The starting design is a nanobody directed at an MmcQ/YjbR family DNA-binding protein from Bacillota, and it sits against a largely helical face of that target.

Target sequence: MGAPGKSQRERVADYALEVYGTEPEYLWENDPSGVFRHPASKKWYSIVMNVSRERLGLEGPGSVEILNVKCGPLLAGSLLEQKGFLPAYHMSKGNWVSVLLDGTLEDGEIFPLLDLSYENVSPKARRRSKKEDAEER

Starting nanobody: EVQLVESGGGLVQPGGSLRLSCTASGMKGYPRRSGWYRQAPGNQRELAATIITRFLTNYADSVKGRFTISRDKNTVYLQMNSLKPEDTAVYYCHLEFLGRRGGKEDYWGQGTQVTVSS

Predicted complex (target, then binder):
């Protein structure tokens, strides 16, 4: 018996609103996929989708929510050895992975990866324009 | 306001084990990075271990293979095995949050003493 409350997909959206100030965008008619866009760079930092288990290569009927995060090829390879991660659906498999939003992973394991994805698409060229000496103080 | 409570330090013989715990309260979300740092008398505070997720950890060379960092909800652990006198230090829990507009917010514990001596 599951407690009444928000789904993991809903909690991801709540996190994104609270921390990044962004809400999912629904870019396609009759498609519940939500796109998370970085407010400065305008690049996608994540996308949440509902995808059939068959299309994801999973056993059993029905569909599951996934969260696509950008992590680069080294981290992607490492994550794919672990439960809760799949080769990216819809996105480049070299830089992205799909994260199951079915409770396999706890929120505290997912949100830091979403943070990394957000940072990976940030306009970081101007992030540290100050001299290194100023950081000593 | 985030508050960190550390425990698990103490006196142990060389080769022994300790498990440090750091429980956070008042968190607005989940930390993007959690870690343990240590400071011996007269030295600067240095990294011992960090964890972003259980899949992404980093260790100082001096503790690799002996220390294991982990996290369960709002508690961060450092399992310390095969302890050496060189591990004697005050150990500090550190949490880093991603604030609005990408700013960092850092929180530190008060520290827990680990002493490795015969």
């Amino acid at each position: 018996m599951g407690a009444p409350g928000k789904s993991q997909r809903e909690r991801v959206a709540d996190y994104a609103l609270e921390v990044y100030g962004t809400e999912p965008e629904y870019l396609w008619e009759n498609d519940p996929s939500g796109v998370f866009r970085h407010p400065a760079s305008k690049k996608w930092y994540s996308i949440v989708m509902n995808v059939s288990r068959e299309r994801l290569g999973l056993e059993g009927p029905g569909s599951v929510e996934i969260l696509n995060v950008k992590c680069g090829p080294l981290l992607a390879g490492s994550l794919l050895e672990q439960k809760g991660f799949l080769p990216a659906y819809h996105m480049s498999k070299g830089n992205w992975v799909s994260v199951l939003l079915d409770g396999t992973l706890e929120d505290g394991e997912i949100f830091p990866l979403l943070d990394l994805s957000y940072e990976n698409v940030s306009p970081k060229a101007r992030r540290r324009s100050k001299k290194e000496d100023a950081e000593e103080r | 306001e985030v508050q960190l409570v550390e425990s698990g330090g103490g006196l142990v013989q060389p080769g022994g084990s300790l498990r440090l715990s750091c429980t956070a309260s008042g968190m607005k979300g989940y930390p993007r990075r959690s870690g343990w740092y240590r400071q011996a008398p007269g030295n600067q505070r240095e990294l011992a271990a960090t964890i972003i997720t259980r899949f992404l950890t980093n260790y100082a060379d001096s503790v690799k293979g002996r220390f294991t960092i982990s996290r369960d909800k709002n508690t961060v652990y450092l399992q310390m095995n095969s302890l050496k006198p060189e591990d004697t230090a005050v150990y500090y829990c550190h949490l880093e949050f991603l604030g609005r507009r990408g700013g960092k917010e850092d929180y530190w514990g008060q520290g827990t003493q680990v002493t490795v001596s015969s």

Residues are numbered sequentially along each chain, without an antibody numbering scheme. All structures and outcomes here are computed, and none has been checked by experiment.

The nanobody's CDR2 loop lies over a mostly hydrophobic patch that includes target Leu75, Leu79, Phe85 and Pro112. CDR1 meets the acid-rich stretch from target Asp107 to Glu119, and CDR3 reaches target Val19 and Tyr20. From the framework, Arg71 hydrogen-bonds to the backbone of target Gly108. Each mutant is built on and compared with the best design so far, called the reference.

## Mutant 1: Y30H and R54I

Problem: Tyr30 in CDR1 rests on target Asp107, Gly108 and Phe111, while Arg54 in CDR2 forms a salt bridge with target Glu109. What happens with histidine and isoleucine in their places?

Solution: The mutant is inferior by the score, and no reliable pose emerges. Losing the charge pair or shrinking the ring could be responsible, but the two effects cannot be separated.

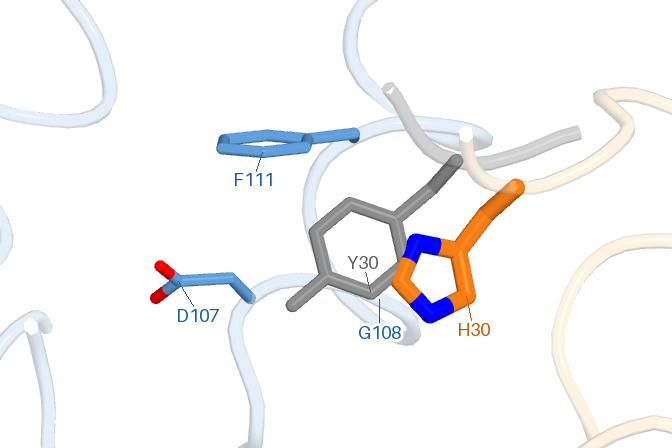
Y30H beside target Asp107, Gly108 and Phe111, with the old side chain gray, the new one orange and target residues blue. Dashes in these pictures mark polar contacts in a single prediction; the discussion ignores those that don't recur across predictions.

## Mutant 2: T53H

Problem: Thr53 in CDR2 sits against target Glu109, Pro112 and Leu113. How does histidine fare here?

Solution: By the score, it is inferior. The nanobody's placement becomes uncertain, perhaps because an imidazole ring is too bulky for a space that suits threonine.

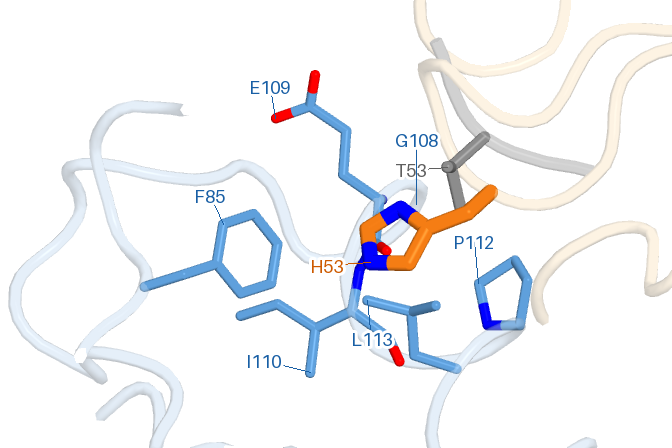
T53H laid onto the reference pose, near target Glu109, Pro112 and Leu113.

## Mutant 3: Y30R and F55Y

Problem: Phe55 in CDR2 nestles among target Leu79, Gln82, Phe85 and Leu105. What if it becomes tyrosine, while arginine replaces the binder's Tyr30 beside target Asp107 and Phe111?

Solution: This pair is inferior to the reference and yields no dependable model of the complex. A hydroxyl may be costly to bury among hydrophobic residues, although the lost ring at position 30 could also matter.

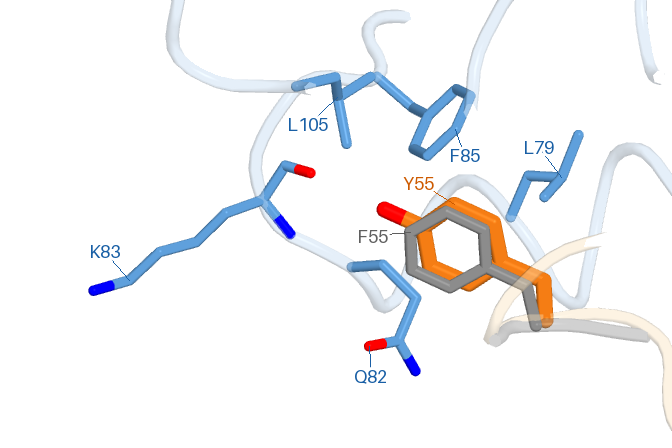
F55Y laid onto the reference pose, among target Leu79, Gln82, Phe85 and Leu105.

## Mutant 4: F55T

Problem: What does a small, polar threonine do in place of the binder's Phe55, which contacts target Leu79, Phe85 and their neighbors?

Solution: The score marks it as inferior. Its contacts cannot be read with confidence, but threonine probably leaves bare much of the surface that the ring covers.

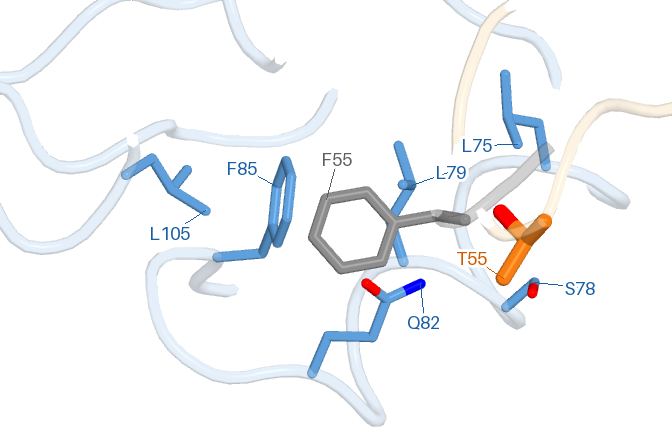
F55T with target Leu79, Gln82, Phe85 and Leu105.

## Mutant 5: R100K

Problem: Arg100 in CDR3 only grazes target Glu18 and Val19. Does lysine make a difference?

Solution: The two designs are about level by the score, so the reference stays. The mutant's pose is uncertain, though a tie seems reasonable for a peripheral residue that keeps its positive charge.

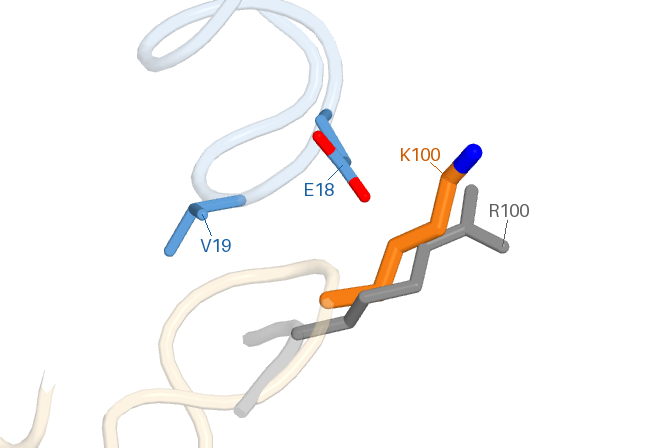
R100K near target Glu18 and Val19.

## Mutant 6: G99L

Problem: Gly99 in CDR3 makes glancing contact with target Val19. What comes of giving it a leucine side chain?

Solution: The score is essentially unchanged, and glycine is retained. Leu99 still only brushes target Val19, while the binder's Leu98 loses its contacts with target Val19 and Tyr20. The added carbons apparently find little to lie against.

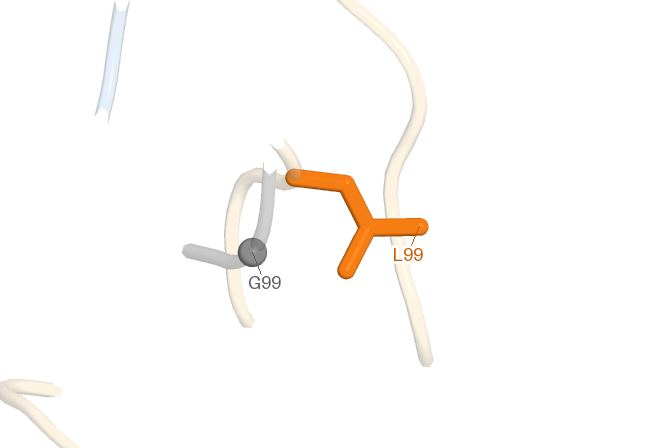
G99L, with no target residue close enough to be drawn.

## Mutant 7: T53N and L56M

Problem: In CDR2, Thr53 meets target Glu109, Pro112 and Leu113, and Leu56 touches target Leu75. How do asparagine at 53 and methionine at 56 compare?

Solution: Together they are inferior, with no trustworthy pose. Asparagine lacks threonine's methyl group and methionine is more flexible than leucine, so either might loosen the fit.

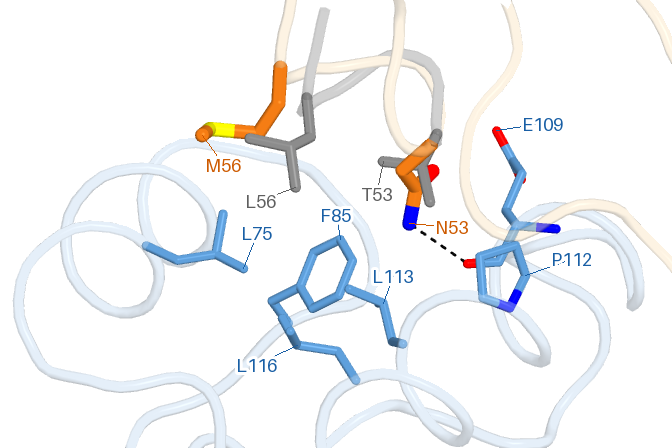
T53N and L56M with target Leu75, Glu109, Pro112 and Leu113.

## Mutant 8: R32K

Problem: Arg32 in CDR1 lies against target Asp115 and Glu119, forming a salt bridge with the latter. What does lysine do here?

Solution: It ties with the reference, near enough, and is not carried forward. Lys32 keeps both contacts and the salt bridge, though the binder's Leu98 slips off target Val19. Either cation seems able to serve this acidic pair.

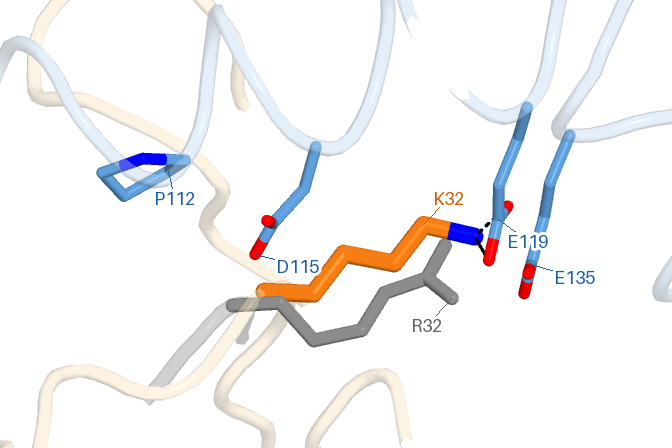
R32K with target Pro112, Asp115 and Glu119.

## Mutant 9: L98G

Problem: Leu98 in CDR3 leans on target Val19, Tyr20 and Asp115. What follows when it becomes glycine?

Solution: The result is inferior by the score, and the complex has no well-defined arrangement. Glycine removes the side chain and makes the loop more flexible, both plausible costs.

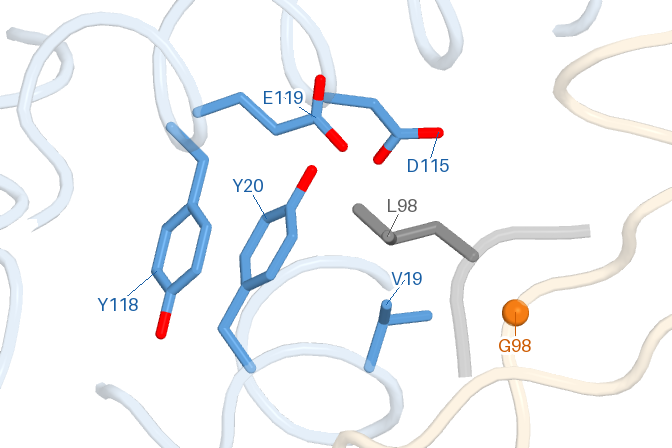
L98G facing target Val19, Tyr20, Asp115 and Tyr118.

## Mutant 10: L98W and R100L

Problem: Tryptophan now replaces the binder's Leu98, next to target Val19, Tyr20 and Asp115, and leucine replaces its Arg100, at the edge of target Glu18 and Val19. How does this more hydrophobic CDR3 perform?

Solution: It proves inferior. With no reliable structure to inspect, crowding by the large indole is only a guess, and the lost charge may contribute.

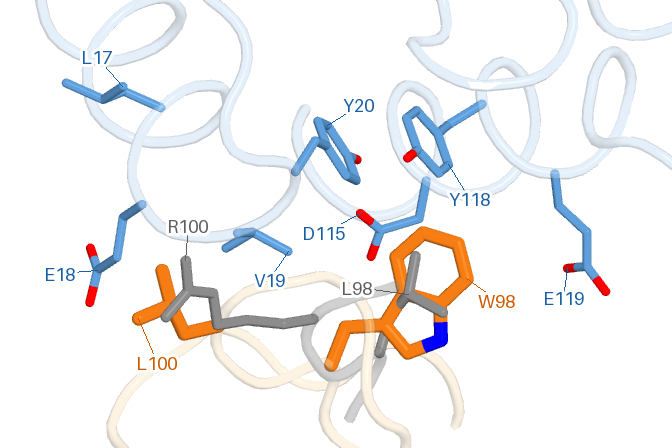
L98W and R100L with target Glu18, Val19, Tyr20 and Asp115.

## Mutant 11: R54K and F55L

Problem: The binder's Arg54 pairs with target Glu109, and its Phe55 occupies the patch around target Phe85. What is the effect of two conservative substitutions, to lysine and leucine?

Solution: By the score, the double mutant is inferior, and its placement is unresolved. Charge and hydrophobicity are both preserved, which suggests that shape or reach matters at one position at least.

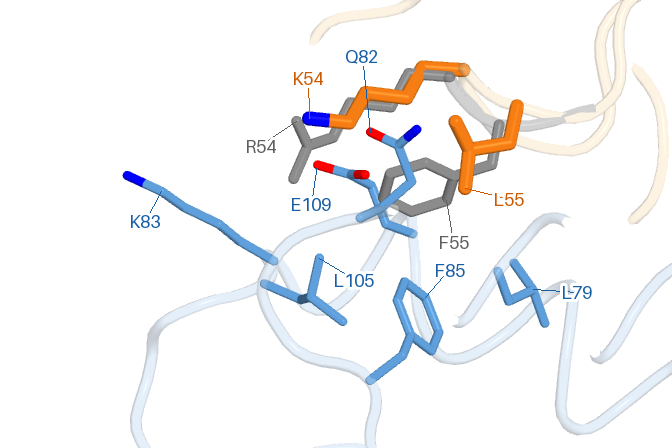
R54K and F55L with target Leu79, Phe85, Leu105 and Glu109.

## Mutant 12: F55L

Problem: What does leucine do on its own in place of the binder's Phe55, against target Leu79, Gln82, Phe85 and Leu105?

Solution: This too is inferior, again without a dependable pose. F55L is therefore enough to do harm, whatever R54K adds. Since both threonine and leucine fall short, the patch probably prefers a broad, flat ring.

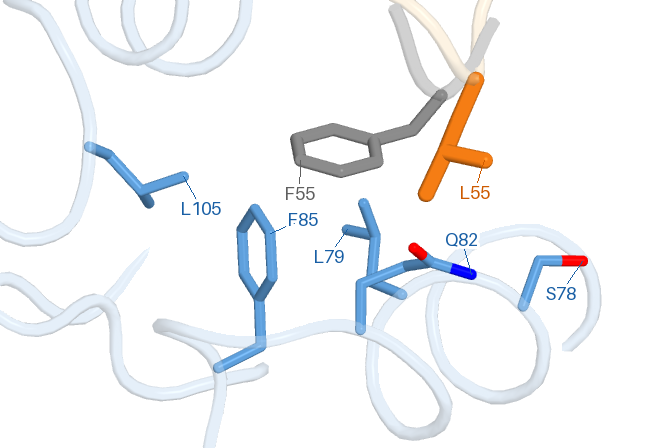
F55L among target Leu79, Gln82, Phe85 and Leu105.

## Mutant 13: K28Q and R54I

Problem: Lys28 in CDR1 just reaches target Glu18, and Arg54 in CDR2 bridges to target Glu109. What if they become neutral glutamine and isoleucine?

Solution: The mutant is inferior, so the starting design remains the reference. No clear pose is available. Both mutants carrying R54I lose ground, which points toward the salt bridge, but neither tests that substitution alone.

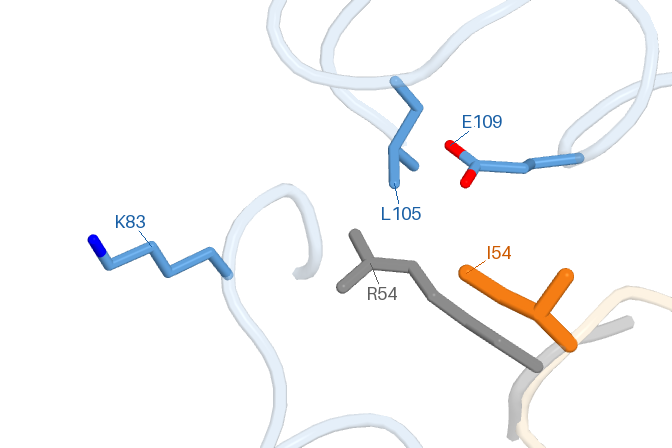
R54I near target Lys83, Leu105 and Glu109.

## Mutant 14: G29Y

Problem: Gly29 in CDR1 has no consistent contact with the target. What happens when tyrosine takes its place?

Solution: G29Y is superior by the score and becomes the reference. Tyr29 lies against target Tyr15, Glu18, Val19 and Phe111 and hydrogen-bonds to Glu18. The binder's Lys28 also settles against that glutamate in a salt bridge. In exchange, binder Tyr30 lets go of target Phe111, and binder Thr53 of target Glu109.

The likely gain is coverage of an underused, partly aromatic surface. Tyrosine suits such a site because it offers a ring to the nonpolar groups and can also hydrogen-bond at the rim.

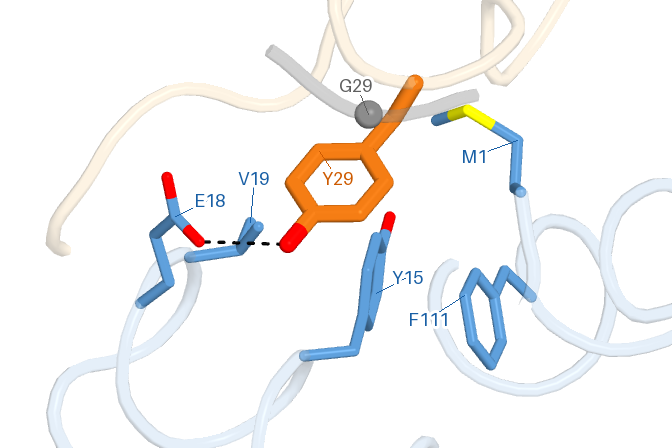
G29Y with target Tyr15, Glu18, Val19 and Phe111.

## Mutant 15: R32Y and L98M

Problem: In the new reference, binder Arg32 touches target Asp115 and pairs with Glu119, while binder Leu98 contacts target Tyr20 and Asp115. How do tyrosine at 32 and methionine at 98 fare?

Solution: The combination is superior, and both substitutions are carried forward. Tyr32 rests on target Asp115 and Leu116. Met98 keeps leucine's partners and extends to target Tyr118, and the binder's Lys104 picks up a salt bridge with target Glu119. Broader packing may explain the gain, though this comparison cannot divide the credit.

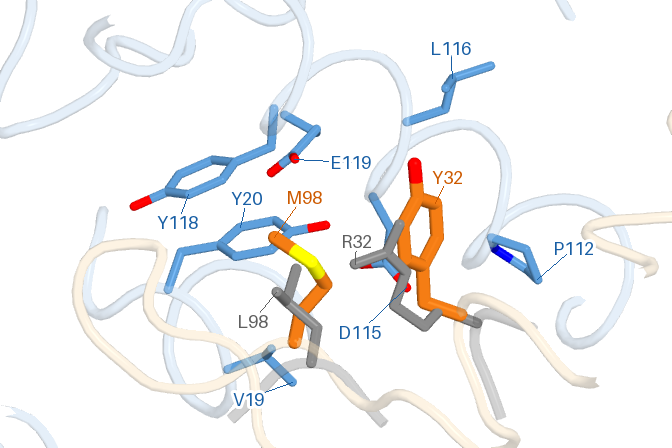
R32Y and L98M with target Tyr20, Asp115, Leu116, Tyr118 and Glu119.

## Mutant 16: L56I

Problem: Leu56 in CDR2 contacts target Leu75. What does its isomer, isoleucine, change?

Solution: By the score, this mutant is far superior, and it takes over as the reference. Ile56 touches both target Leu75 and Leu79. Binder Ile52 gains target Leu75 and Leu116, and binder Tyr30 gains target Glu109. Some links disappear: the binder's Tyr32, Arg71 and Lys104 lose those to target Leu116, Gly108 and Glu119, respectively.

Isoleucine branches closer to the backbone, which may seat CDR2 more snugly against the target's leucines. The scattered changes suggest that the wider interface adjusts with it.

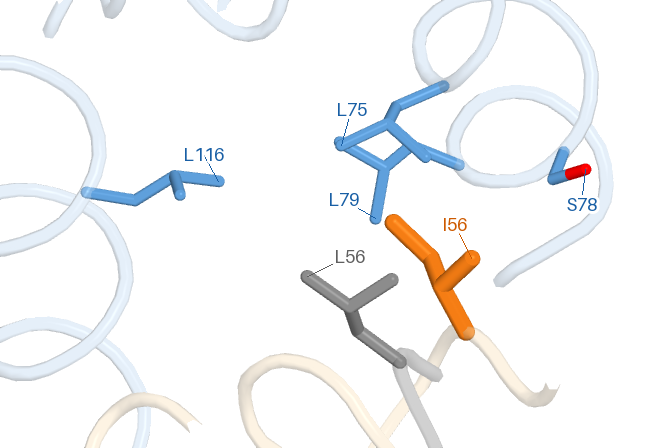
L56I with target Leu75, Ser78, Leu79 and Leu116.

## Mutant 17: Y32R

Problem: The binder's Tyr32 now lies along target Pro112, Asp115 and Glu119, with a hydrogen bond to Glu119. What if the original arginine returns?

Solution: The reversion is far inferior, so tyrosine stays. Arg32 touches target Asp115 and forms a salt bridge with Glu119, but the binder's Arg33 loses its own bridge to that glutamate. Binder Ile52 and Tyr30 also part from target Leu75 and Glu109, while binder Lys28, Thr53 and Arg71 recover earlier contacts.

This isolates the value of tyrosine in the current background. It probably supplies ring packing while leaving the charge pairing to its neighbor.

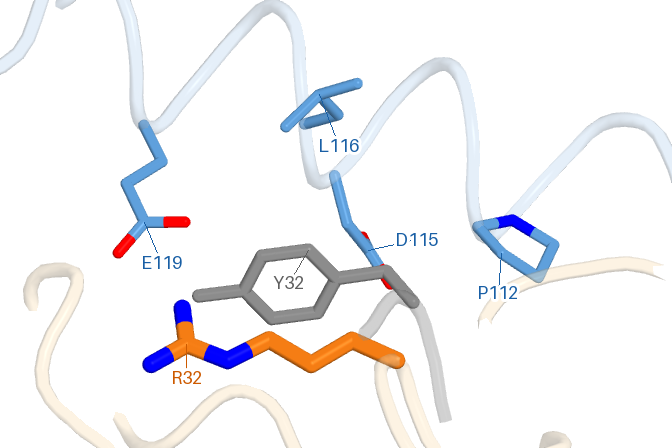
Y32R with target Pro112, Asp115, Leu116 and Glu119.

## Mutant 18: Y32R and I52Q

Problem: Ile52 in CDR2 contacts target Leu75 and Leu116. What if it becomes glutamine while the binder's Tyr32, beside target Pro112, Asp115 and Glu119, reverts to arginine?

Solution: The score places this mutant as far inferior, and the reference stands. Arg32 again pairs with target Glu119 as binder Arg33 loses its bridge, and Gln52 only skims target Pro112. Binder Ile56 and Tyr30 lose target Leu79 and Glu109. A polar amide is probably a poor partner for leucines, but Y32R alone causes a large drop, so the cost of I52Q is unknown.

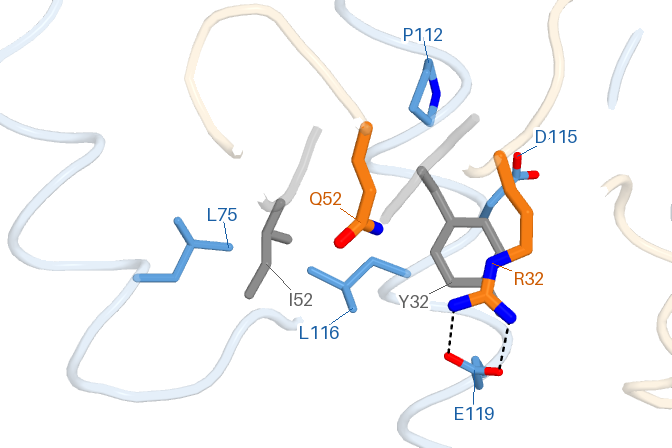
Y32R and I52Q with target Leu75, Pro112, Asp115, Leu116 and Glu119.

## The resulting design

The best design carries G29Y, R32Y, L56I and L98M. It is far superior to the start by the score, and its interface is predicted with confidence.

Final sequence: EVQLVESGGGLVQPGGSLRLSCTASGMKYYPYRSGWYRQAPGNQRELAATIITRFITNYADSVKGRFTISRDKNTVYLQMNSLKPEDTAVYYCHLEFMGRRGGKEDYWGQGTQVTVSS

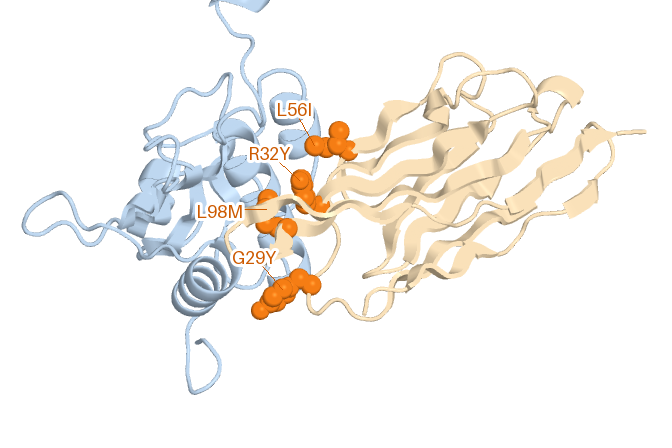
The whole final complex, with the target pale blue, the binder pale orange and the side chains that differ from the start as orange spheres.

## What this target wants

The predictions favor a closely fitted, hydrophobic CDR2. Phe55 covers the patch around target Phe85, Ile52 and Ile56 meet target Leu75 and nearby leucines, and compact Thr53 fits against target Pro112 and Leu113. In CDR1 they favor tyrosines at 29 and 32, each combining packing with a hydrogen bond to a target glutamate. In CDR3, position 98 appears to need a medium-sized hydrophobic side chain, such as methionine or leucine, facing target Val19 and Tyr20.

Positive charges surround this packing in the model: binder Lys28 pairs with target Glu18, Arg33 with target Glu119, and Arg54 and Arg71 with target Glu109. Binder Glu96 remains near target Glu119, a possible repulsion that is untested. Positions 99 and 100 seem indifferent to the single substitutions tried.

The predictions argue against a smaller residue at 55, histidine at 53, glycine at 98 and a return to arginine at 32 once the other substitutions are present. Less certainly, they also discourage replacing the binder's Tyr30 or Arg54.